# Tuning a nanobody against an arsenic resistance regulator

The target is an arsenic resistance operon regulator from Gammaproteobacteria. Its binding site combines helices with nearby loop and strand residues, offering both hydrophobic and charged side chains.

Target sequence: MADLTPVMLCKCLADDTRLSAVMLLSRFGEVCVCDLVSALSLPQSTVSRHLAQLRSCGIVQDRRAGQWVHYRLSETMPDWAFAVISQLTGAAAASRGALLKRAANCC

Starting nanobody: QWQLVESGGGLVQAGGSLRLSCTASGFTFPRHNFGWYRQTAGNEREWVAFIDVGGGTEYADSVKGRFTISRDNAKNTVYLQMNSLKPEDTAVYYCAAKSVFRAGFSWGQGTPVTVSS

This is the structural model for those sequences.
Amino acid sequence: MADLTPVMLCKCLADDTRLSAVMLLSRFGEVCVCDLVSALSLPQSTVSRHLAQLRSCGIVQDRRAGQWVHYRLSETMPDWAFAVISQLTGAAAASRGALLKRAANCC
Amino acid sequence: QWQLVESGGGLVQAGGSLRLSCTASGFTFPRHNFGWYRQTAGNEREWVAFIDVGGGTEYADSVKGRFTISRDNAKNTVYLQMNSLKPEDTAVYYCAAKSVFRAGFSWGQGTPVTVSS
């Protein structure tokens, strides 16, 4: 896995869908792709593409359980990156109440 | 290994206030979300309040405007400030910790709160 840099982190999070996905994972821990698709209210192909981008920059990791794929925040994320993400997800939650309510119903 | 210890419960008259504390040890505190739950005899635990790693908060409708959750990462402590208490707030209050990396909660042993009329 390539080392995560501040510029890489910023580029990876510069998208409402990716920021919202990271917020959901931070709130609920490990979440299946189907539940992320439902909460984000976007096509599965769109959500899957954004999750792959988050995985490529080392912010999330996946786990396959049968035919289901689950995502969670990467445990190997450096402390500085986690500190940035925690601030961004806290700020993102303030304006994404409806998204969080949908996620609470499925997660 | 890890431990959550609640304190600050007690007996208080309706309209009064209490501040609950939850001190965590053995956790990577900044990488955990926290919540408060409460339970009356014979019932399931009821969610009360939640605070995420970034300080974002949520409240159950029954306590919104009266209760405030906060966290102090330097002290490894989560607080629940309970104002305008009502007899229906009587319960055992539990602190819960949830890693941002895994599902599931770690629970404290609870602190009882009694609100008399």

All structures and outcomes here are computed, not measured. Numbering is sequential along each chain and follows no antibody scheme. Each variant is built on the parent, the best design so far.

## Variant 1

Problem: How does the binder fare with Asp52Glu + Val53Tyr + Glu58Asp in CDR2?

Solution: Predicted affinity falls. In the parent, Asp52 grazes target Gly90, Val53 rests against target Phe82 and Ser86, and Glu58 forms a salt bridge with target Arg27. The variant cannot be placed reliably. Tyrosine may crowd the helix, but its effect is not isolated.

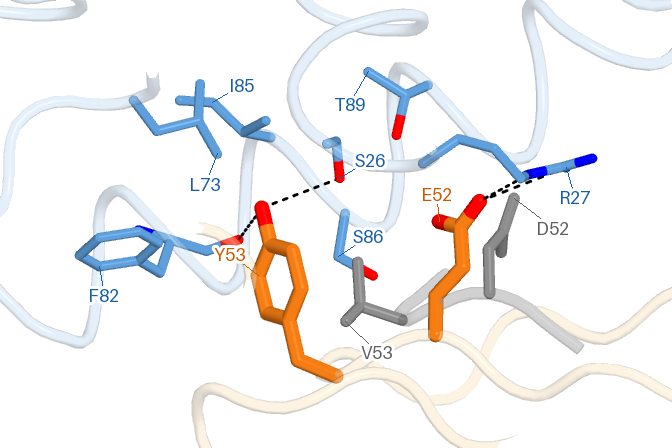
Val53Tyr and Asp52Glu, with old side chains gray, new ones orange, and target residues, including Phe82 and Ser86, blue. These views use one predicted model apiece and draw its polar contacts as dashes; some don't hold up in repeat predictions, and the text doesn't count them.

## Variant 2

Problem: What does Ser99Leu do in CDR3?

Solution: The modelled interface deteriorates sharply. Serine only brushes target Gly29, yet leucine leaves no dependable binding position. Contacts do not explain this; the loop's shape may rely on serine.

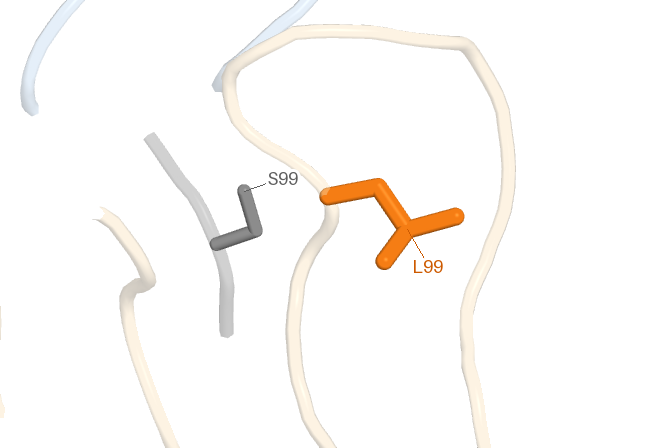
Ser99Leu, with no target residue close enough to draw.

## Variant 3

Problem: What follows from Lys98Arg in CDR3?

Solution: Predicted affinity rises, and this becomes the parent. Both side chains lie against target Phe28, but the hydrogen bond moves from that residue's backbone to the backbone of target Arg27. Arginine's broad, flat guanidinium group may suit this helix end better.

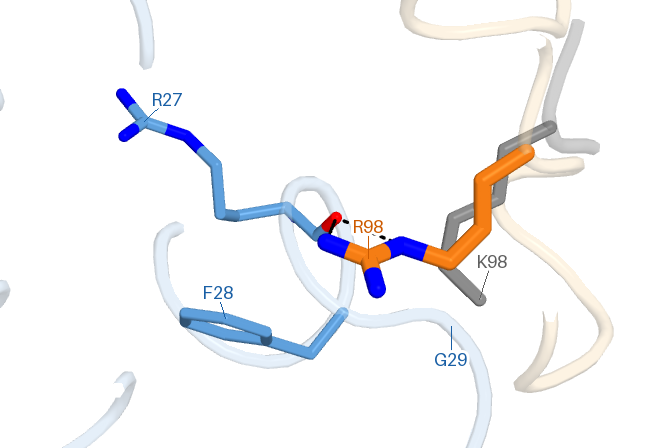
Lys98Arg beside target Arg27, Phe28 and Gly29.

## Variant 4

Problem: How does Arg98Ser compare?

Solution: It is expected to reduce affinity greatly, and no convincing complex emerges. Serine is probably too short to replace arginine's hydrogen bond to target Arg27 and its packing against target Phe28.

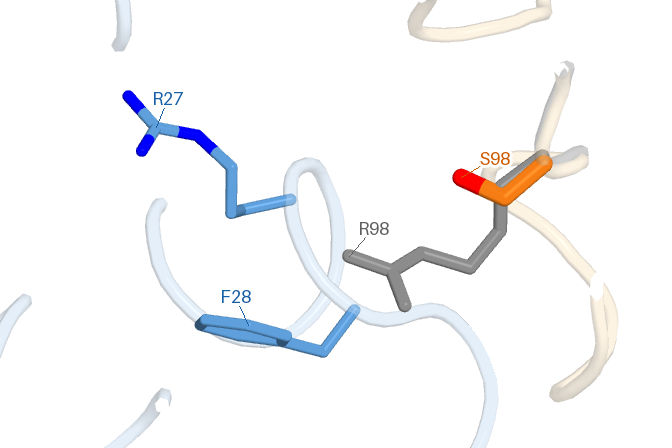
Arg98Ser beside target Arg27 and Phe28.

## Variant 5

Problem: What happens when Glu58Arg reverses a CDR2 charge?

Solution: Predicted affinity falls steeply, and the binder's placement becomes uncertain. Glutamate pairs with target Arg27, whereas arginine would plausibly repel it.

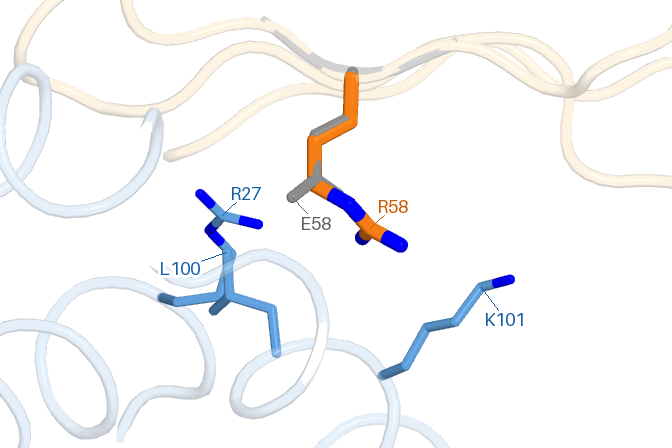
Glu58Arg laid onto the parent's pose, near target Arg27, Leu100 and Lys101.

## Variant 6

Problem: What is the effect of Val100Trp in CDR3?

Solution: The modelled interface deteriorates severely. Valine nestles among target Ser26, Leu73 and Phe82. Tryptophan yields no reliable arrangement, suggesting that this largely hydrophobic pocket cannot hold its rings.

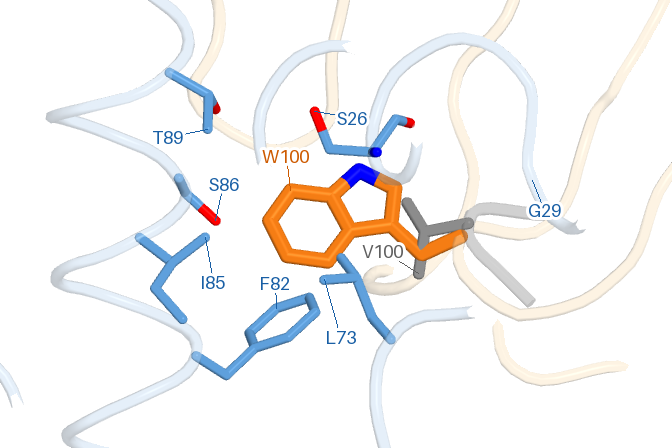
Val100Trp among target Ser26, Leu73 and Phe82.

## Variant 7

Problem: How does Arg102Glu in CDR3 perform?

Solution: Predicted affinity falls. Arginine sits near the like-charged target Arg72 but forms a salt bridge with target Glu75. Glutamate merely skims target Phe28, Gly29 and Glu30, and the acidic neighbours may repel it. Binder Arg31 gains a hydrogen bond to the backbone of target Met77, apparently too little to compensate.

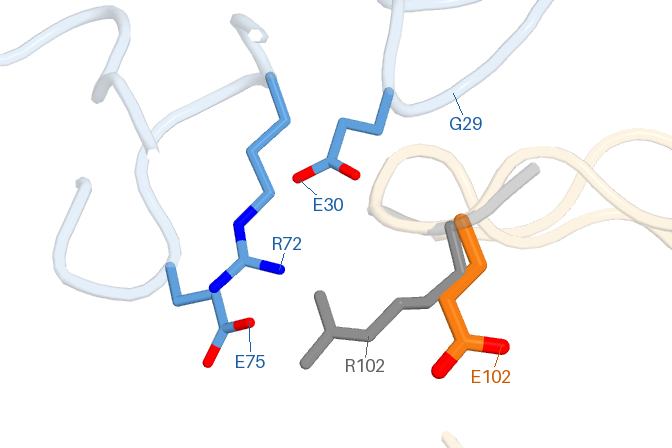
Arg102Glu near target Glu30, Arg72 and Glu75.

## Variant 8

Problem: What does Glu58Asp do alone?

Solution: Predicted affinity is essentially unchanged, and the parent stays. The shorter aspartate loses the salt bridge to target Arg27 and makes no lasting contact. That bridge seems dispensable, so the Glu58Arg penalty more likely reflects the added positive charge or bulk.

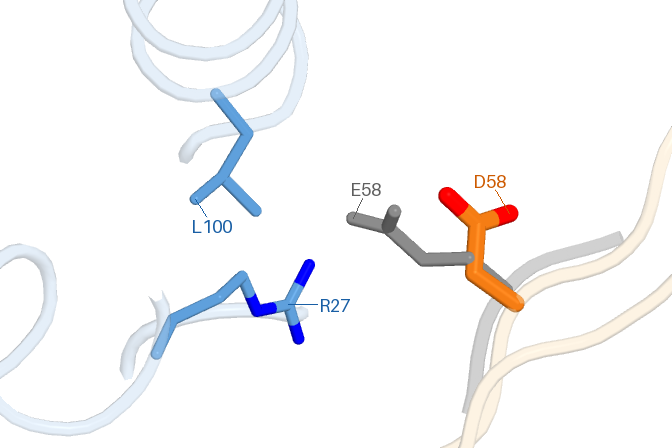
Glu58Asp near target Arg27 and Leu100.

## Variant 9

Problem: What comes of Phe50Val + Val53Gly + Gly54His in CDR2?

Solution: Together they are expected to reduce affinity heavily, with no trustworthy pose. The parent's Phe50 leans on target Arg27, Val53 covers target Phe82 and Ser86, and Gly54 grazes target Ser86 and Gln87. Lost packing, histidine's bulk or both could be responsible.

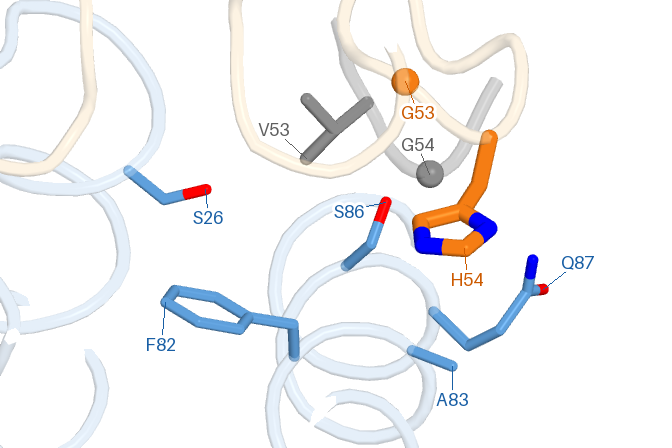
Gly54His and Val53Gly near target Phe82, Ser86 and Gln87.

## Variant 10

Problem: How does the binder respond to Pro30Thr in CDR1?

Solution: The modelled interface improves greatly, giving a new parent. Either residue only brushes target Phe82, so direct contacts do not explain the gain. Elsewhere, the backbone of binder Gly54 gains a hydrogen bond to target Gln87, while binder Asp52 loses a salt bridge with target Arg27. Removing proline's rigid ring may let the loops settle differently.

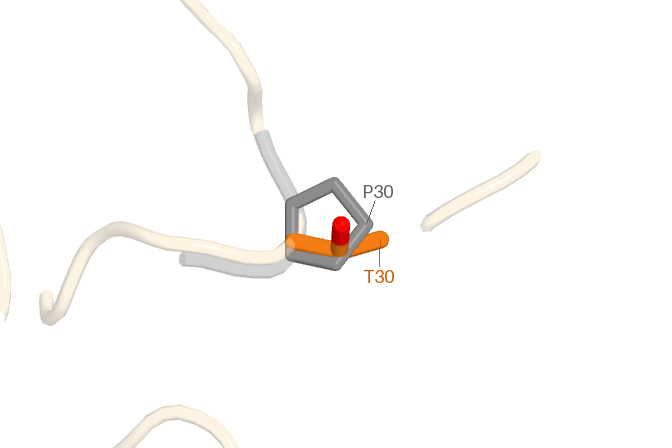
Pro30Thr, with no target residue near enough to show.

## Variant 11

Problem: What does Arg31Phe change in CDR1?

Solution: Predicted affinity falls. Phenylalanine keeps arginine's contact with target Phe82 but loses the salt bridge to target Asp79. This position appears to benefit from charge as well as packing.

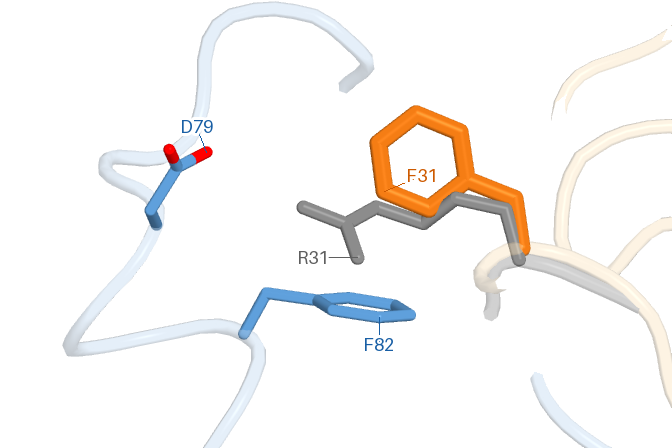
Arg31Phe beside target Asp79 and Phe82.

## Variant 12

Problem: How does Arg98Tyr fare in CDR3?

Solution: A large fall in affinity is predicted, and the binding position is unresolved. Tyrosine could in principle stack on target Phe28, but it is uncharged and probably cannot reproduce arginine's hydrogen bond to the target Arg27 backbone.

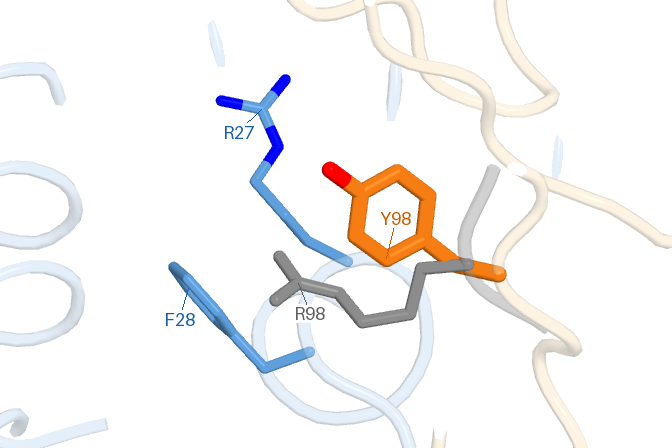
Arg98Tyr beside target Arg27 and Phe28.

## Variant 13

Problem: What results from Arg98Gln + Val100Gln + Ala103Tyr in CDR3?

Solution: The modelled interface deteriorates sharply, leaving no credible placement. The edits remove Arg98 from target Arg27 and Phe28, put a polar amide in Val100's pocket, and enlarge Ala103, which skims target Phe28, Gly29 and Glu30. Any of these could contribute.

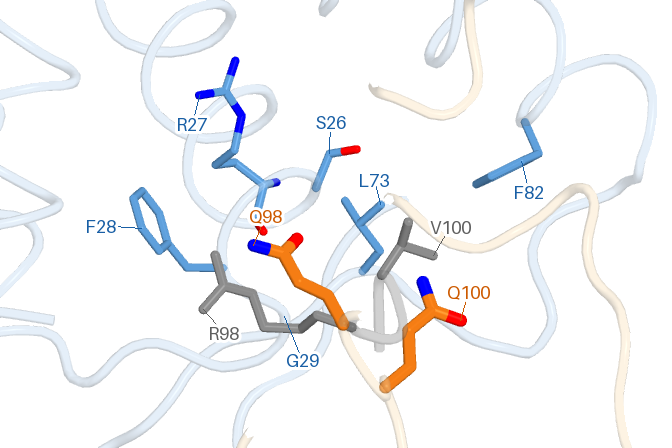
Val100Gln and Arg98Gln laid onto the parent's pose, near target Arg27, Phe28, Leu73 and Phe82.

## Variant 14

Problem: What results from Thr57Ala + Glu58Asp + Phe101Tyr, spanning CDR2 and CDR3?

Solution: The combination is expected to enhance affinity and becomes the parent. Binder position 57 makes no stable contact either way, and Asp58 trades the salt bridge with target Arg27 for a glancing touch. Tyr101 keeps phenylalanine's packing against target Leu73 and Glu75, though not Ser74. Its hydroxyl might suit this polar edge, but the contacts neither explain the gain nor single out an edit.

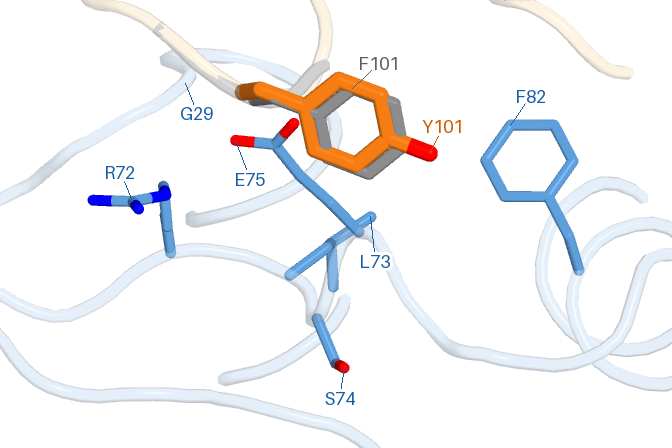
Phe101Tyr beside target Leu73, Ser74 and Glu75.

## Variant 15

Problem: What does Ser99Asp do in CDR3?

Solution: Predicted affinity drops steeply. Both residues just graze target Gly29, but binder Val100 loses its packing against target Ser26 and Leu73, while the backbone of binder Gly56 gains a hydrogen bond to target Arg27. As with leucine, replacing serine may distort the loop.

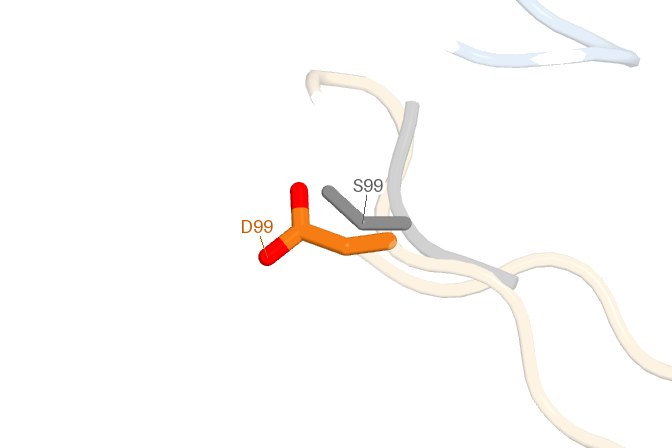
Ser99Asp, with no target residue within drawing range.

## Variant 16

Problem: How does Arg31Ser + Arg98Phe + Tyr101Val perform across CDR1 and CDR3?

Solution: The modelled interface deteriorates greatly, and no reliable complex forms. The edits remove the side chains that pair with target Asp79, hydrogen bond to target Arg27 and lay a ring over target Leu73. Their individual costs cannot be separated.

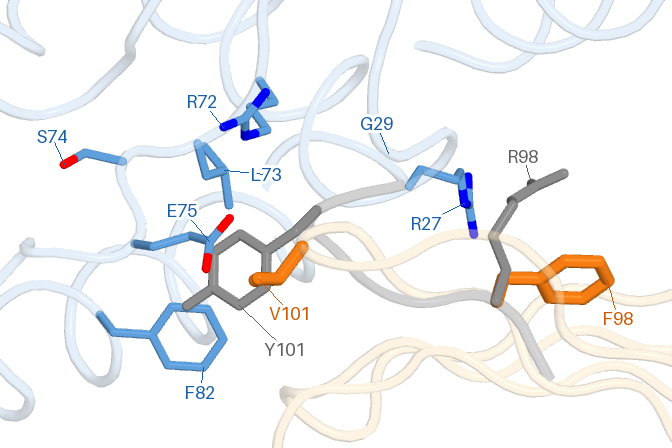
Tyr101Val and Arg98Phe laid onto the parent's pose, near target Arg27, Leu73 and Glu75.

## Variant 17

Problem: What follows from His32Tyr + Arg98Gln + Arg102Gly in CDR1 and CDR3?

Solution: Predicted affinity falls far. Gln98 only brushes target Arg27 and Phe28, losing the hydrogen bond and packing, and binder Val100 slips off target Ser26. Before and after, binder position 32 has no stable contact and position 102 touches only lightly. Arg98Gln is therefore a likely, though unisolated, cause.

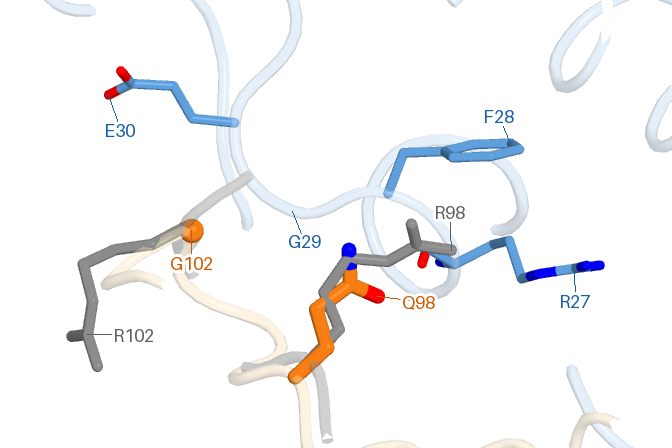
Arg102Gly and Arg98Gln near target Arg27, Phe28, Gly29 and Glu30.

## Variant 18

Problem: What is the effect of Asp52Ser + Arg98Phe + Arg102Met in CDR2 and CDR3?

Solution: These edits are expected to reduce affinity severely, and the pose is uncertain. In the parent, Asp52 skims target Thr89 and Gly90, and Arg102 grazes the target around Gly29. Losing Arg98's firmer hold on target Arg27 and Phe28 may matter most, although all three change together.

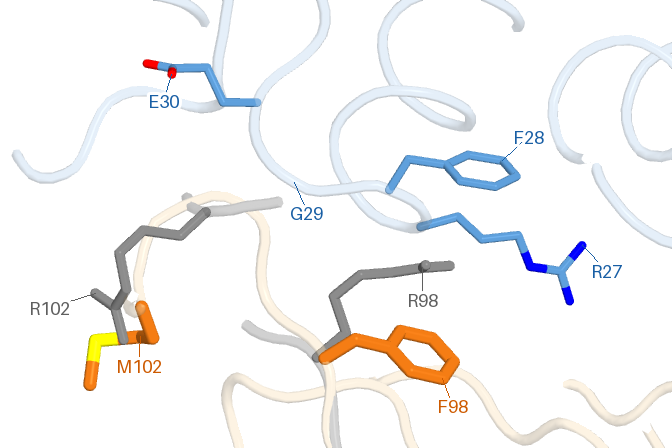
Arg98Phe and Arg102Met laid onto the parent's pose, near target Arg27, Phe28 and Glu30.

## What the target wants

Variant 14 is the best design, with predicted affinity far above the start. It carries Pro30Thr + Thr57Ala + Glu58Asp + Lys98Arg + Phe101Tyr.

Final sequence: QWQLVESGGGLVQAGGSLRLSCTASGFTFTRHNFGWYRQTAGNEREWVAFIDVGGGADYADSVKGRFTISRDNAKNTVYLQMNSLKPEDTAVYYCAARSVYRAGFSWGQGTPVTVSS

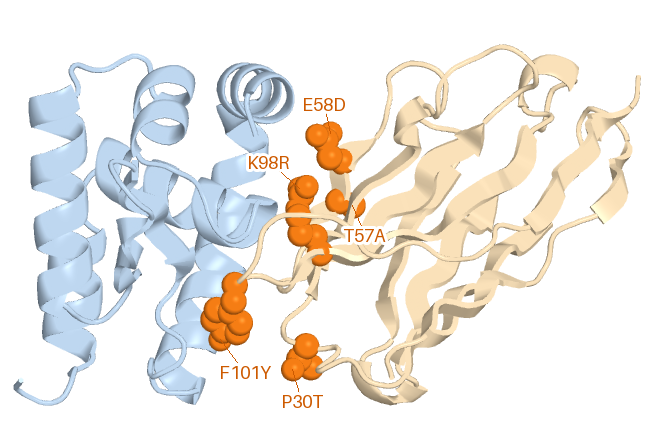
The final complex, with the target pale blue, the binder pale orange, and side chains that differ from the start as orange spheres.

In CDR3, the predictions favor arginine at 98 to engage target Arg27 and Phe28, serine at 99, a compact hydrophobic valine at 100 between target Leu73 and Phe82, and an aromatic ring at 101. In CDR1, they favor threonine over proline at 30, and arginine at 31 opposite target Asp79.

The modelled interface also uses binder Asn33 to hydrogen bond with the target backbone at Ser26 and Arg27. Binder Phe50 and Val53 supply packing, and binder Gly54 bonds to target Gln87, though none of these binder positions is tested alone.

The predictions argue against short or aromatic residues at binder position 98, larger residues at 99 or 100, positive charge at 58 and negative charge at 102.